A binder for this site on a DUF86 domain-containing protein has to cover exposed aromatic and aliphatic side chains that lie among charged ones. Burying the first kind is favorable, whereas burying the second is costly unless a polar partner replaces the lost water. None of these binders has been made or tested, and all structures and outcomes are computed.

Target sequence: MKKDDTVYLRHILDAIAQIELYLQGVSREHFLRTKLLQDGVVRQLEIIGEASRNLSDELRQRHPEVPWSQIISLRNRVIHAYFNVSVEIVWEIAQNDLPVLRSQIKSILTELAGS

Starting binder, 94 residues: DKISDEEAIAALKELLREIKILLEKAEKVEDEEAFIILVESIIALFKEFISVLIKSTDGFFSMDEAKRKLLDEFDELQEKLRQIIIERKKKASQ

Computed backbone of the complex, before any changes:
């Protein structure tokens, strides 16, 4: 297991926290109409995907409860803004998936610190 | 409203089939007005695909393998439309 894993895990947590800040008090309808919010959240999702891709294979194999392949593919899926079809998915990820991911990443960091 | 996994998978497959048919037509059509109509129809089907996917999924990361494979295919078709549009613009500028 590499020291770099802790750095990338913290990048994931920081990106989730930034998304939570952007969306504080924001309704679904407000998000869908507001390009600045959409772009900010997409940027952070790209960071999450890239950080997850940079984690060691050993760490990802040790934690199969995290859907690493789906998280890593975020970059490819959210980039397709050309047809403007991804913004609804972006909202759903932020509301339904990121809270679970945050808890999972915190648990991994706690395990690593306890070693 | 939520729909069952079986209903969703059937609808997603049918939407992908319709998208493929319209993409083939868009590649071959020479008339510009017909091309624009085909592209608009394909984009409407893209939006319908996403709507069905969201209604059937409680979490994007926890999507089952069957839906993930359909979404992968959908992403490929989106890229195909992008390439068709690019190629048409190249021909129009020549």
């Amino acid at each position: 297991m590499k020291k770099d894993d802790t750095v990338y895990l913290r990048h994931i947590l920081d990106a989730i926290a930034q998304i939570e800040l952007y969306l504080q008090g924001v309704s679904r309808e407000h998000f869908l109409r507001t390009k600045l919010l959409q772009d900010g959240v997409v940027r952070q999702l790209e960071i999450i995907g890239e950080a997850s891709r940079n984690l060691s294979d050993e760490l990802r194999q040790r934690h199969p409860e995290v859907p690493w392949s789906q998280i890593i593919s975020l970059r490819n899926r959210v980039i397709h803004a050309y047809f403007n079809v991804s913004v609804e998915i972006v909202w759903e990820i932020a509301q339904n998936d990121l809270p679970v991911l945050r808890s999972q990443i915190k648990s991994i960091l706690t395990e690593l610190a306890g070693s | 409203d939520k729909i069952s996994d079986e209903e969703a998978i059937a609808a997603l497959k049918e939407l992908l089939r319709e998208i493929k048919i319209l993409l083939e037509k868009a590649e071959k059509v020479e008339d510009e007005e017909a091309f624009i109509i085909l592209v608009e129809s394909i984009i409407a089907l893209f939006k319908e695909f996403i709507s069905v996917l969201i209604k059937s999924t409680d979490g994007f990361f926890s999507m089952d393998e069957a839906k993930r494979k359909l979404l992968d295919e959908f992403d490929e078709l989106q890229e195909k439309l992008r390439q068709i549009i690019i190629e048409r613009k190249k021909k129009a500028s020549q």

The binder's second and third helices enclose target F83, the loop between them lies along target I93 and D97, and the third helix passes target R77. Each trial is compared with the baseline, the best design up to that point.

## Trial 1: D75Y and I85N

Both swaps lie in the binder's third helix, where D75 forms a salt bridge with target R77 and I85 rests against target F83. The pair is predicted to be neutral, and the baseline stands. Y75 lies against R77, while N85 only grazes target Y82 and F83. The swaps may each matter little, or their effects may cancel.

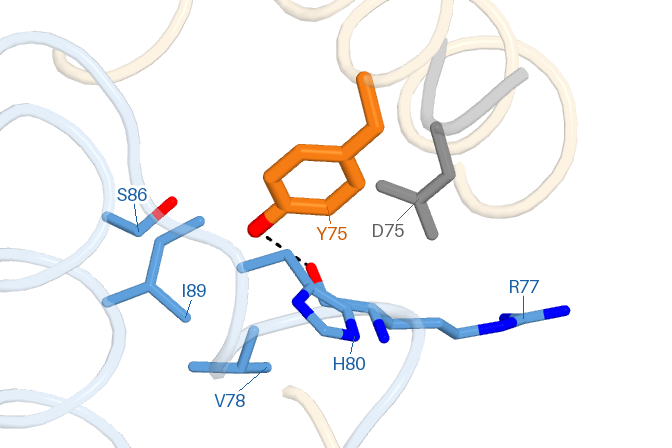
D75Y near target R77, S86 and I89, with the old side chain gray, the new one orange and target residues blue. Throughout, dashed lines are the polar contacts of just the one model drawn; the description keeps to bonds found in a majority of the models.

## Trial 2: F60I

In the binder's loop, F60 touches target R77, I89 and I93, and its backbone hydrogen-bonds to target D97. The swap is expected to enhance affinity and enters the baseline. I60 gives up R77, adds target E92 and keeps the other interactions. A compact, branched side chain probably fits beside the target's isoleucines better than a broad ring does.

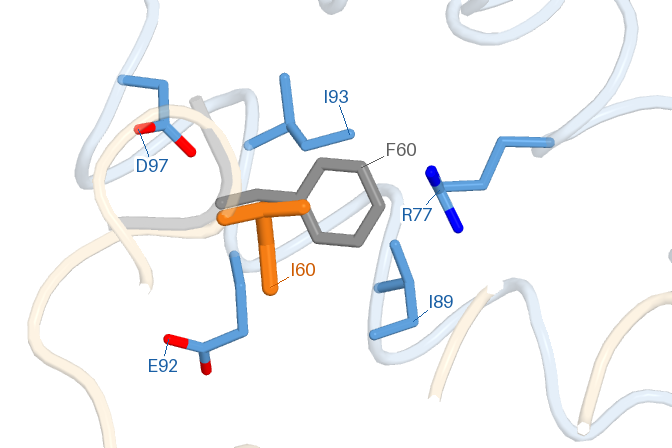
F60I among target R77, I89, E92, I93 and D97.

## Trial 3: R68H and R82Y

On the third helix, binder R68 leans on target Q70, and binder R82 on target Y82 and F83. This variant ranks higher, so both swaps are carried forward. H68 adds a hydrogen bond to Q70, and the binder's new Y82 meets the same aromatic residues as the arginine did. Either the added bond or ring-to-ring packing could account for the gain.

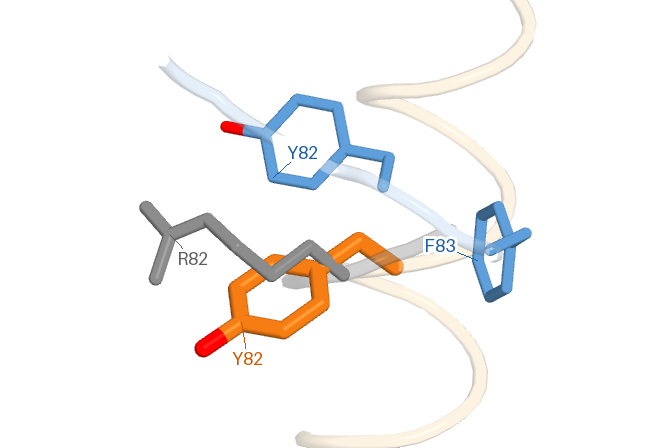
Binder R82Y beside target Y82 and F83.

## Trial 4: I54L and L71K

Binder I54, in the second helix, lies across target E88 and E92, while binder L71, in the third, touches target R77. Together the swaps are expected to hurt badly, and neither is kept. L54 retains only E92, K71 contacts target I89 instead of R77, and binder F74 loses target V85. Placing a charge against a hydrocarbon side chain may be costly, though the altered branching at 54 could also contribute.

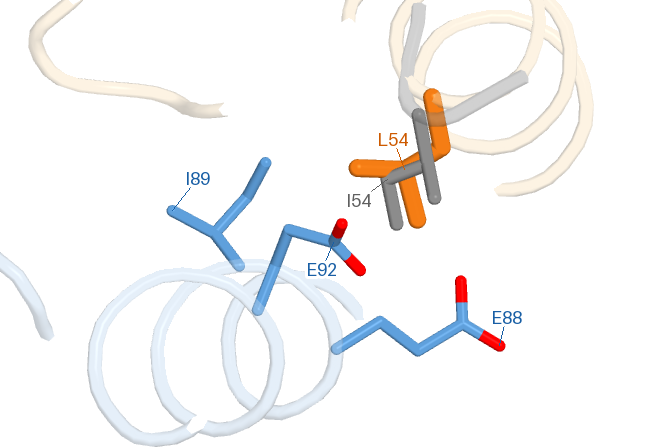
I54L near target E88, I89 and E92.

## Trial 5: I50V and D75Y

In the second helix, binder I50 contacts target E88 and I89, and binder D75 still pairs with target R77. The combination is predicted to be beneficial and becomes the baseline. V50 keeps only I89, Y75 spreads over target R77, A81 and S86, and binder Q78 gains a hydrogen bond to the backbone of target Y82. Wider coverage by the tyrosine may repay the lost salt bridge, but D75Y brought no net gain alongside I85N, so its partner swap seems to matter.

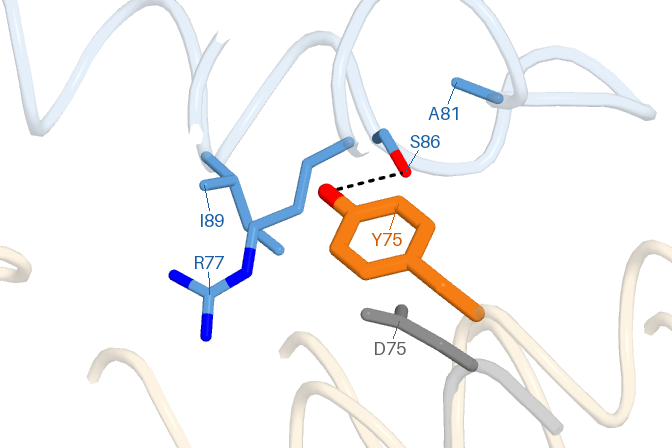
D75Y with target R77, A81, S86 and I89.

## Trial 6: S62T

S62, in the binder's loop, makes only marginal contact with target D97. Threonine ranks about level with serine and is not adopted. It remains just as peripheral, so the extra methyl group presumably finds little to bury.

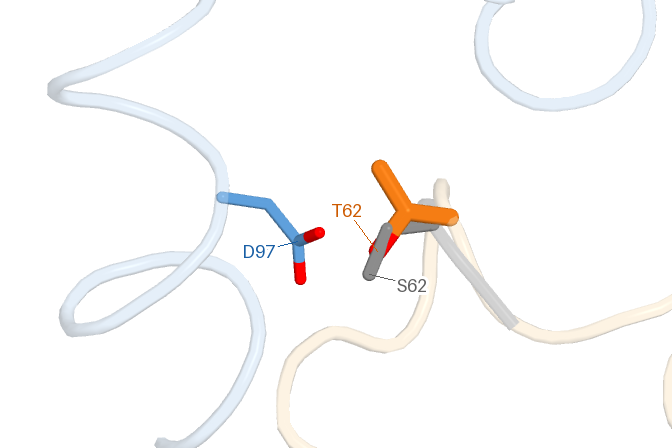
S62T near target D97.

## Trial 7: I54L and I60H

Binder I54 covers target E88 and E92, and I60 sits against target I89 and I93 with its backbone bonded to target D97. The variant ranks far lower and is discarded. L54 keeps both glutamates. H60 retains I93 and the backbone bond, and hydrogen-bonds to target R77, but it leaves I89, while binder F61 loses I93. A polar ring may be a poor cover for this hydrophobic patch, although I54L is again a possible cause.

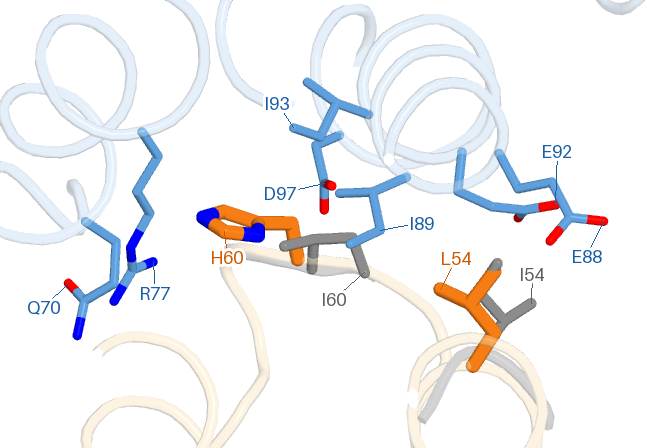
I60H and I54L near target R77, E88, I89, E92 and I93.

## Trial 8: G59N and Y82F

Binder G59, in the loop, skims target N96 and D97, while binder Y82 lies against target Y82 and F83. Little change in affinity is expected, and the baseline is unaltered. N59 hydrogen-bonds to the backbone of N96, but binder I60 loses target I89, which may offset that gain. Binder F82 keeps both aromatic partners, suggesting that the tyrosine hydroxyl is dispensable.

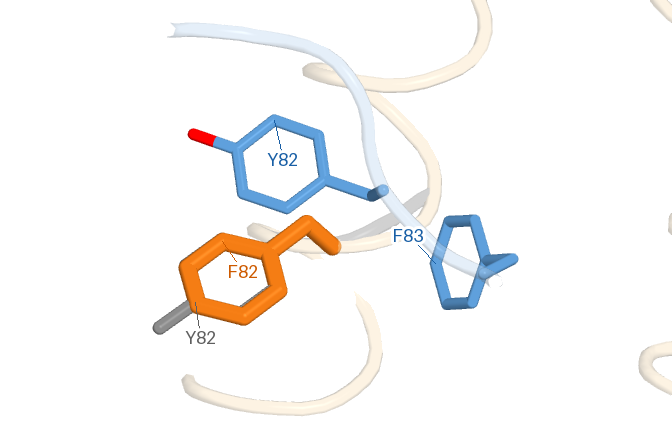
Binder Y82F beside target Y82 and F83.

## Trial 9: V50A and D72E

Binder V50 touches target I89, and D72, in the third helix, makes a salt bridge with target R77. These swaps are expected to reduce affinity and are dropped. A50 still reaches I89 and E72 preserves the salt bridge, but binder F46 loses target F83. Alanine may leave the interface underfilled, or the longer acid may shift the helices; the contacts do not settle which.

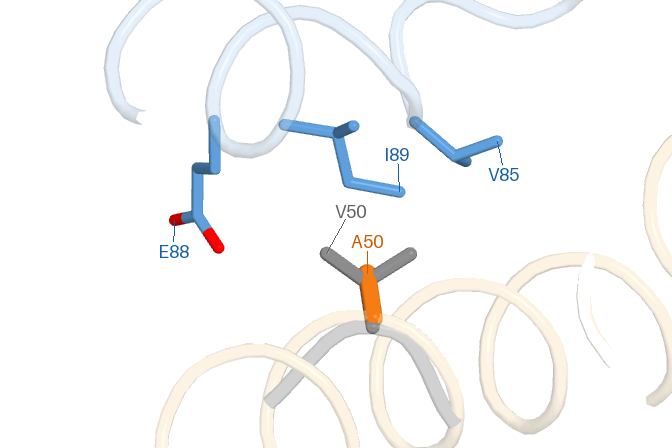
V50A near target V85, E88 and I89.

## Trial 10: I54L and Q78Y

Binder I54 rests on target E88 and E92. In the third helix, binder Q78 touches target V85 and hydrogen-bonds to the backbone of target Y82. The design ranks lower, leaving the baseline in place. L54 keeps its partners, and Y78 spreads across the target from H80 to F83, bonding to the backbone there. However, binder F46 and Y82 lose target F83, and binder E79 loses its packing against target Y82. The large ring may displace its neighbors, yet I54L has now appeared in three losing pairs and is also suspect.

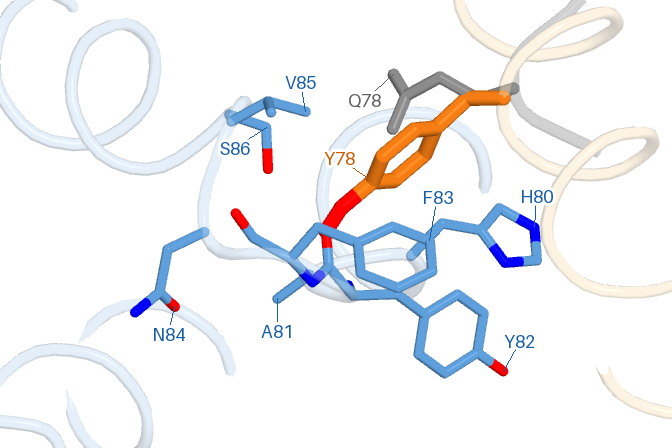
Q78Y against target H80, A81, Y82, F83 and V85.

## Trial 11: Y75M and E79D

On the third helix, binder Y75 covers target R77, A81 and S86, and binder E79 touches and hydrogen-bonds to target Y82. The predicted effect is neutral, so neither swap is retained. M75 holds only R77, the shorter D79 scarcely reaches target H80 and Y82, and binder F74 regains target V85. The lost contacts may be worth little, or the recovered one may compensate.

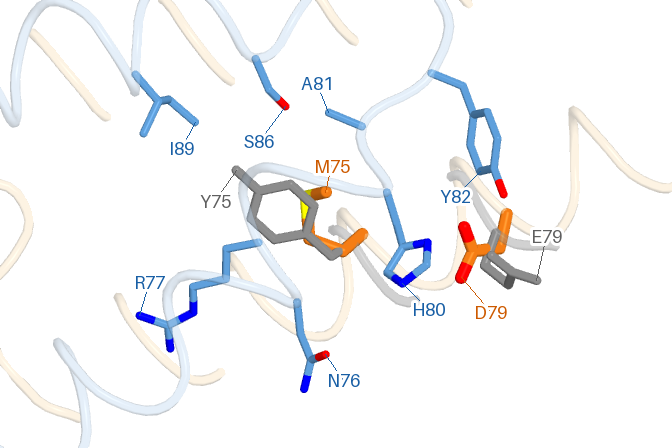
Y75M and E79D near target R77, H80, A81, Y82 and S86.

## Trial 12: F46V and D72Y

From the second helix, binder F46 contacts target F83 and V85, while binder D72 pairs with target R77. The variant is predicted to be strongly deleterious and is rejected. V46 reaches only V85, and Y72 lies against R77 with no charge to complement it. Binder I43 also loses F83, and binder L71 loses R77. Both the aromatic cluster and the ion pair are disrupted, and either could explain the fall.

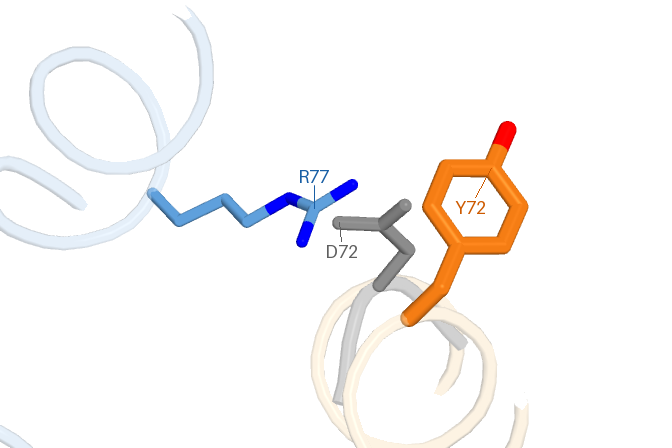
D72Y beside target R77.

## Trial 13: I60N and H68Q

Binder I60 touches target I89 and I93 and bonds through its backbone to target D97. Binder H68 hydrogen-bonds to target Q70 and, through its backbone, to target R77. With both replaced, the design ranks far below the baseline and is set aside. No reliable placement on the target emerges, so new contacts cannot be assigned. Asparagine, like histidine before it, may be too polar for position 60, though H68Q could share the blame.

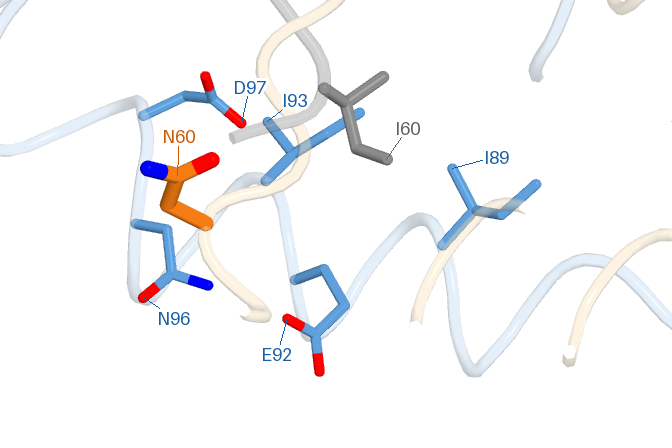
I60N near target I89, I93 and D97, with the variant overlaid on the earlier design's pose.

## Trial 14: V50A and F61K

Binder V50 meets target I89. In the loop, binder F61 nestles among target P67, I71, L74, I93 and D97, with a backbone hydrogen bond to D97. The swaps are expected to reduce affinity sharply and are not kept. The model cannot place this binder with any certainty. Lysine would bring a charge into a largely hydrophobic pocket, plausibly compounding any cost of V50A.

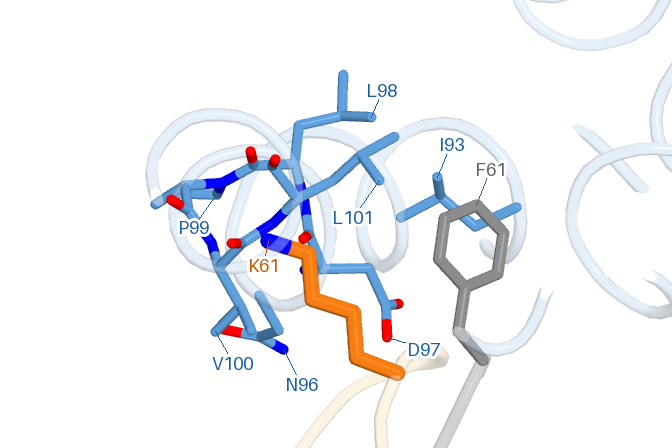
F61K near target I93, D97 and L98, with the variant superimposed on the earlier design's pose.

## Trial 15: S51K, G59S and F61L

Binder S51, in the second helix, has no consistent target partner, G59 brushes target N96 and D97, and F61 fills the pocket lined by target P67, I71, L74 and I93. The three swaps together are expected to help and form the new baseline. K51 also lacks a stable contact, whereas S59 hydrogen-bonds to D97. L61 trades P67 and I71 for target Q70, keeping L74, I93 and the backbone bond to D97. The loop may benefit from an added partner for the aspartate while staying hydrophobic at 61, but no swap is isolated.

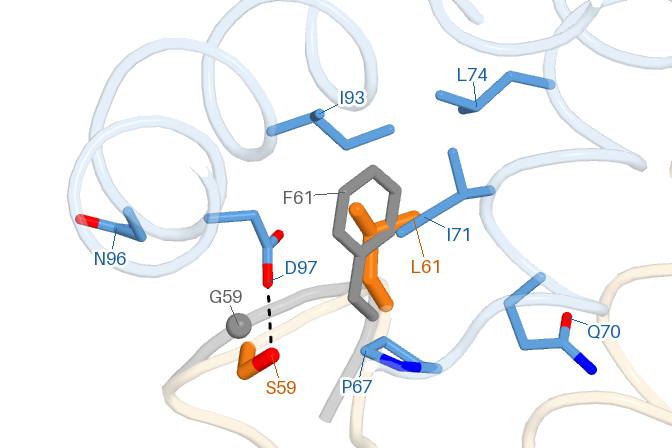
F61L and G59S near target Q70, L74, I93 and D97.

## Trial 16: I54R, L61E and E79M

Binder I54 contacts target E88 and E92, L61 lies among target Q70, L74, I93 and D97, and E79 hydrogen-bonds to target Y82. This set is predicted to be highly deleterious, and the baseline holds. The binding arrangement is too uncertain to read contacts from. Glutamate at 61 would bury a charge close to the like-charged D97, a plausible cause that cannot be separated from the other swaps.

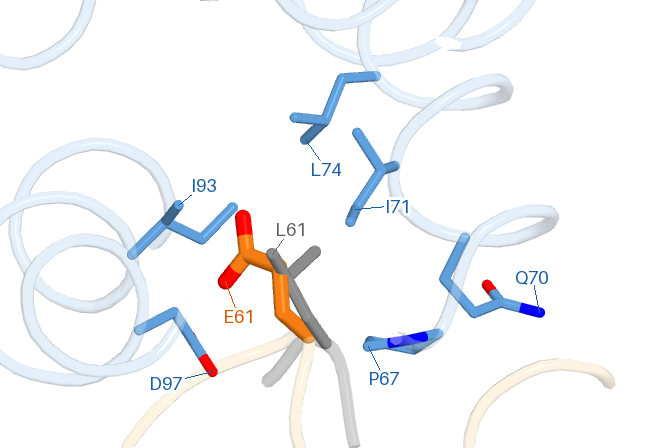
L61E near target L74, I93 and D97, with the variant overlaid on the earlier design's pose.

## Trial 17: L12M and K47R

L12, in the binder's first helix, makes no lasting contact with the target, and K47, in the second, touches target V85. The variant ranks about the same and is not carried forward. M12 likewise has no steady partner, R47 keeps V85, and binder L53 picks up target I89. The hydrocarbon stems of lysine and arginine probably serve equally well against valine.

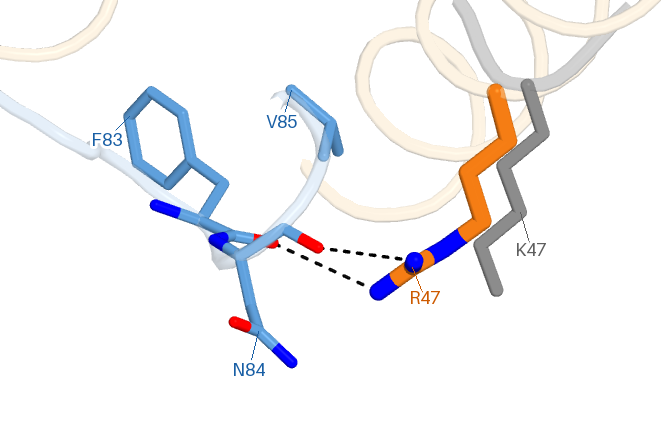
K47R near target F83, N84 and V85.

## Trial 18: I54R and L61H

Binder I54 spans target E88 and E92, while L61 sits against target Q70, L74, I93 and D97. A large loss of affinity is expected, and the baseline is retained. No dependable complex is predicted. Arginine might seem a natural partner for the glutamates, but I54 may fit by covering their hydrocarbon stems. Histidine may equally be too polar for the pocket at 61.

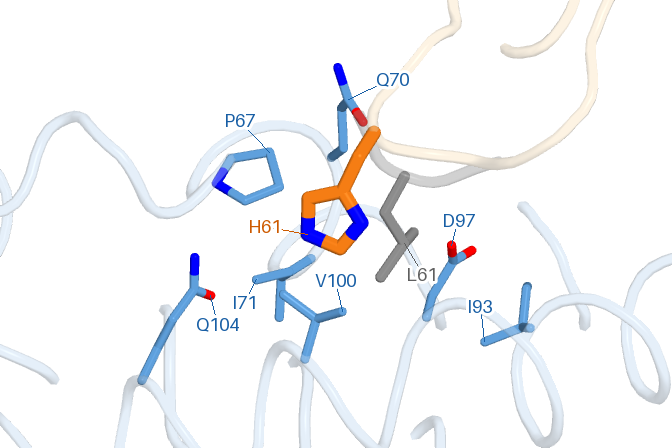
L61H near target P67, Q70, I71, I93 and D97.

## The resulting design and its site

The best design is the baseline set in trial 15, carrying I50V, S51K, G59S, F60I, F61L, R68H, D75Y and R82Y. It ranks far higher than the starting binder, and its interface is predicted with confidence.

Final sequence: DKISDEEAIAALKELLREIKILLEKAEKVEDEEAFIILVESIIALFKEFVKVLIKSTDSILSMDEAKHKLLDEFYELQEKLYQIIIERKKKASQ

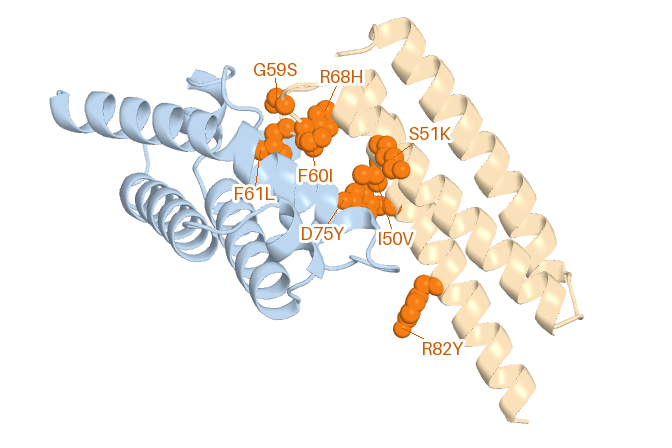
The whole final complex, with the target pale blue, the binder pale orange and side chains that differ from the start as orange spheres.

The predictions favor a hydrophobic loop over target L74 and I93, held to target D97 by backbone hydrogen bonds. Isoleucine at binder position 60 is the only gain traced to a single swap. Position 61 accommodates leucine or phenylalanine, and serine at 59 offers D97 another partner. Along the second helix, the favored designs have valine at 50 against target I89 and isoleucine at 54 across target E88 and E92.

Target F83 appears to want a nonpolar enclosure, supplied by binder I43, F46, L81, I85 and an aromatic ring at 82. Around target R77, the predictions favor keeping aspartate at binder 72 and leucine at 71, while 75 accepts tyrosine or methionine. Binder H68 provides a hydrogen bond to target Q70.

Because they were tried in combination, the swaps to avoid are less certain individually. The predictions disfavor polar or charged side chains at binder 60 and 61, leucine or arginine at 54, lysine at 71, shrinking F46 or V50, and tyrosine at 72 or 78. Extra hydrogen bonds do not reliably help, and the favored designs gain theirs while keeping the target's hydrophobic patches covered.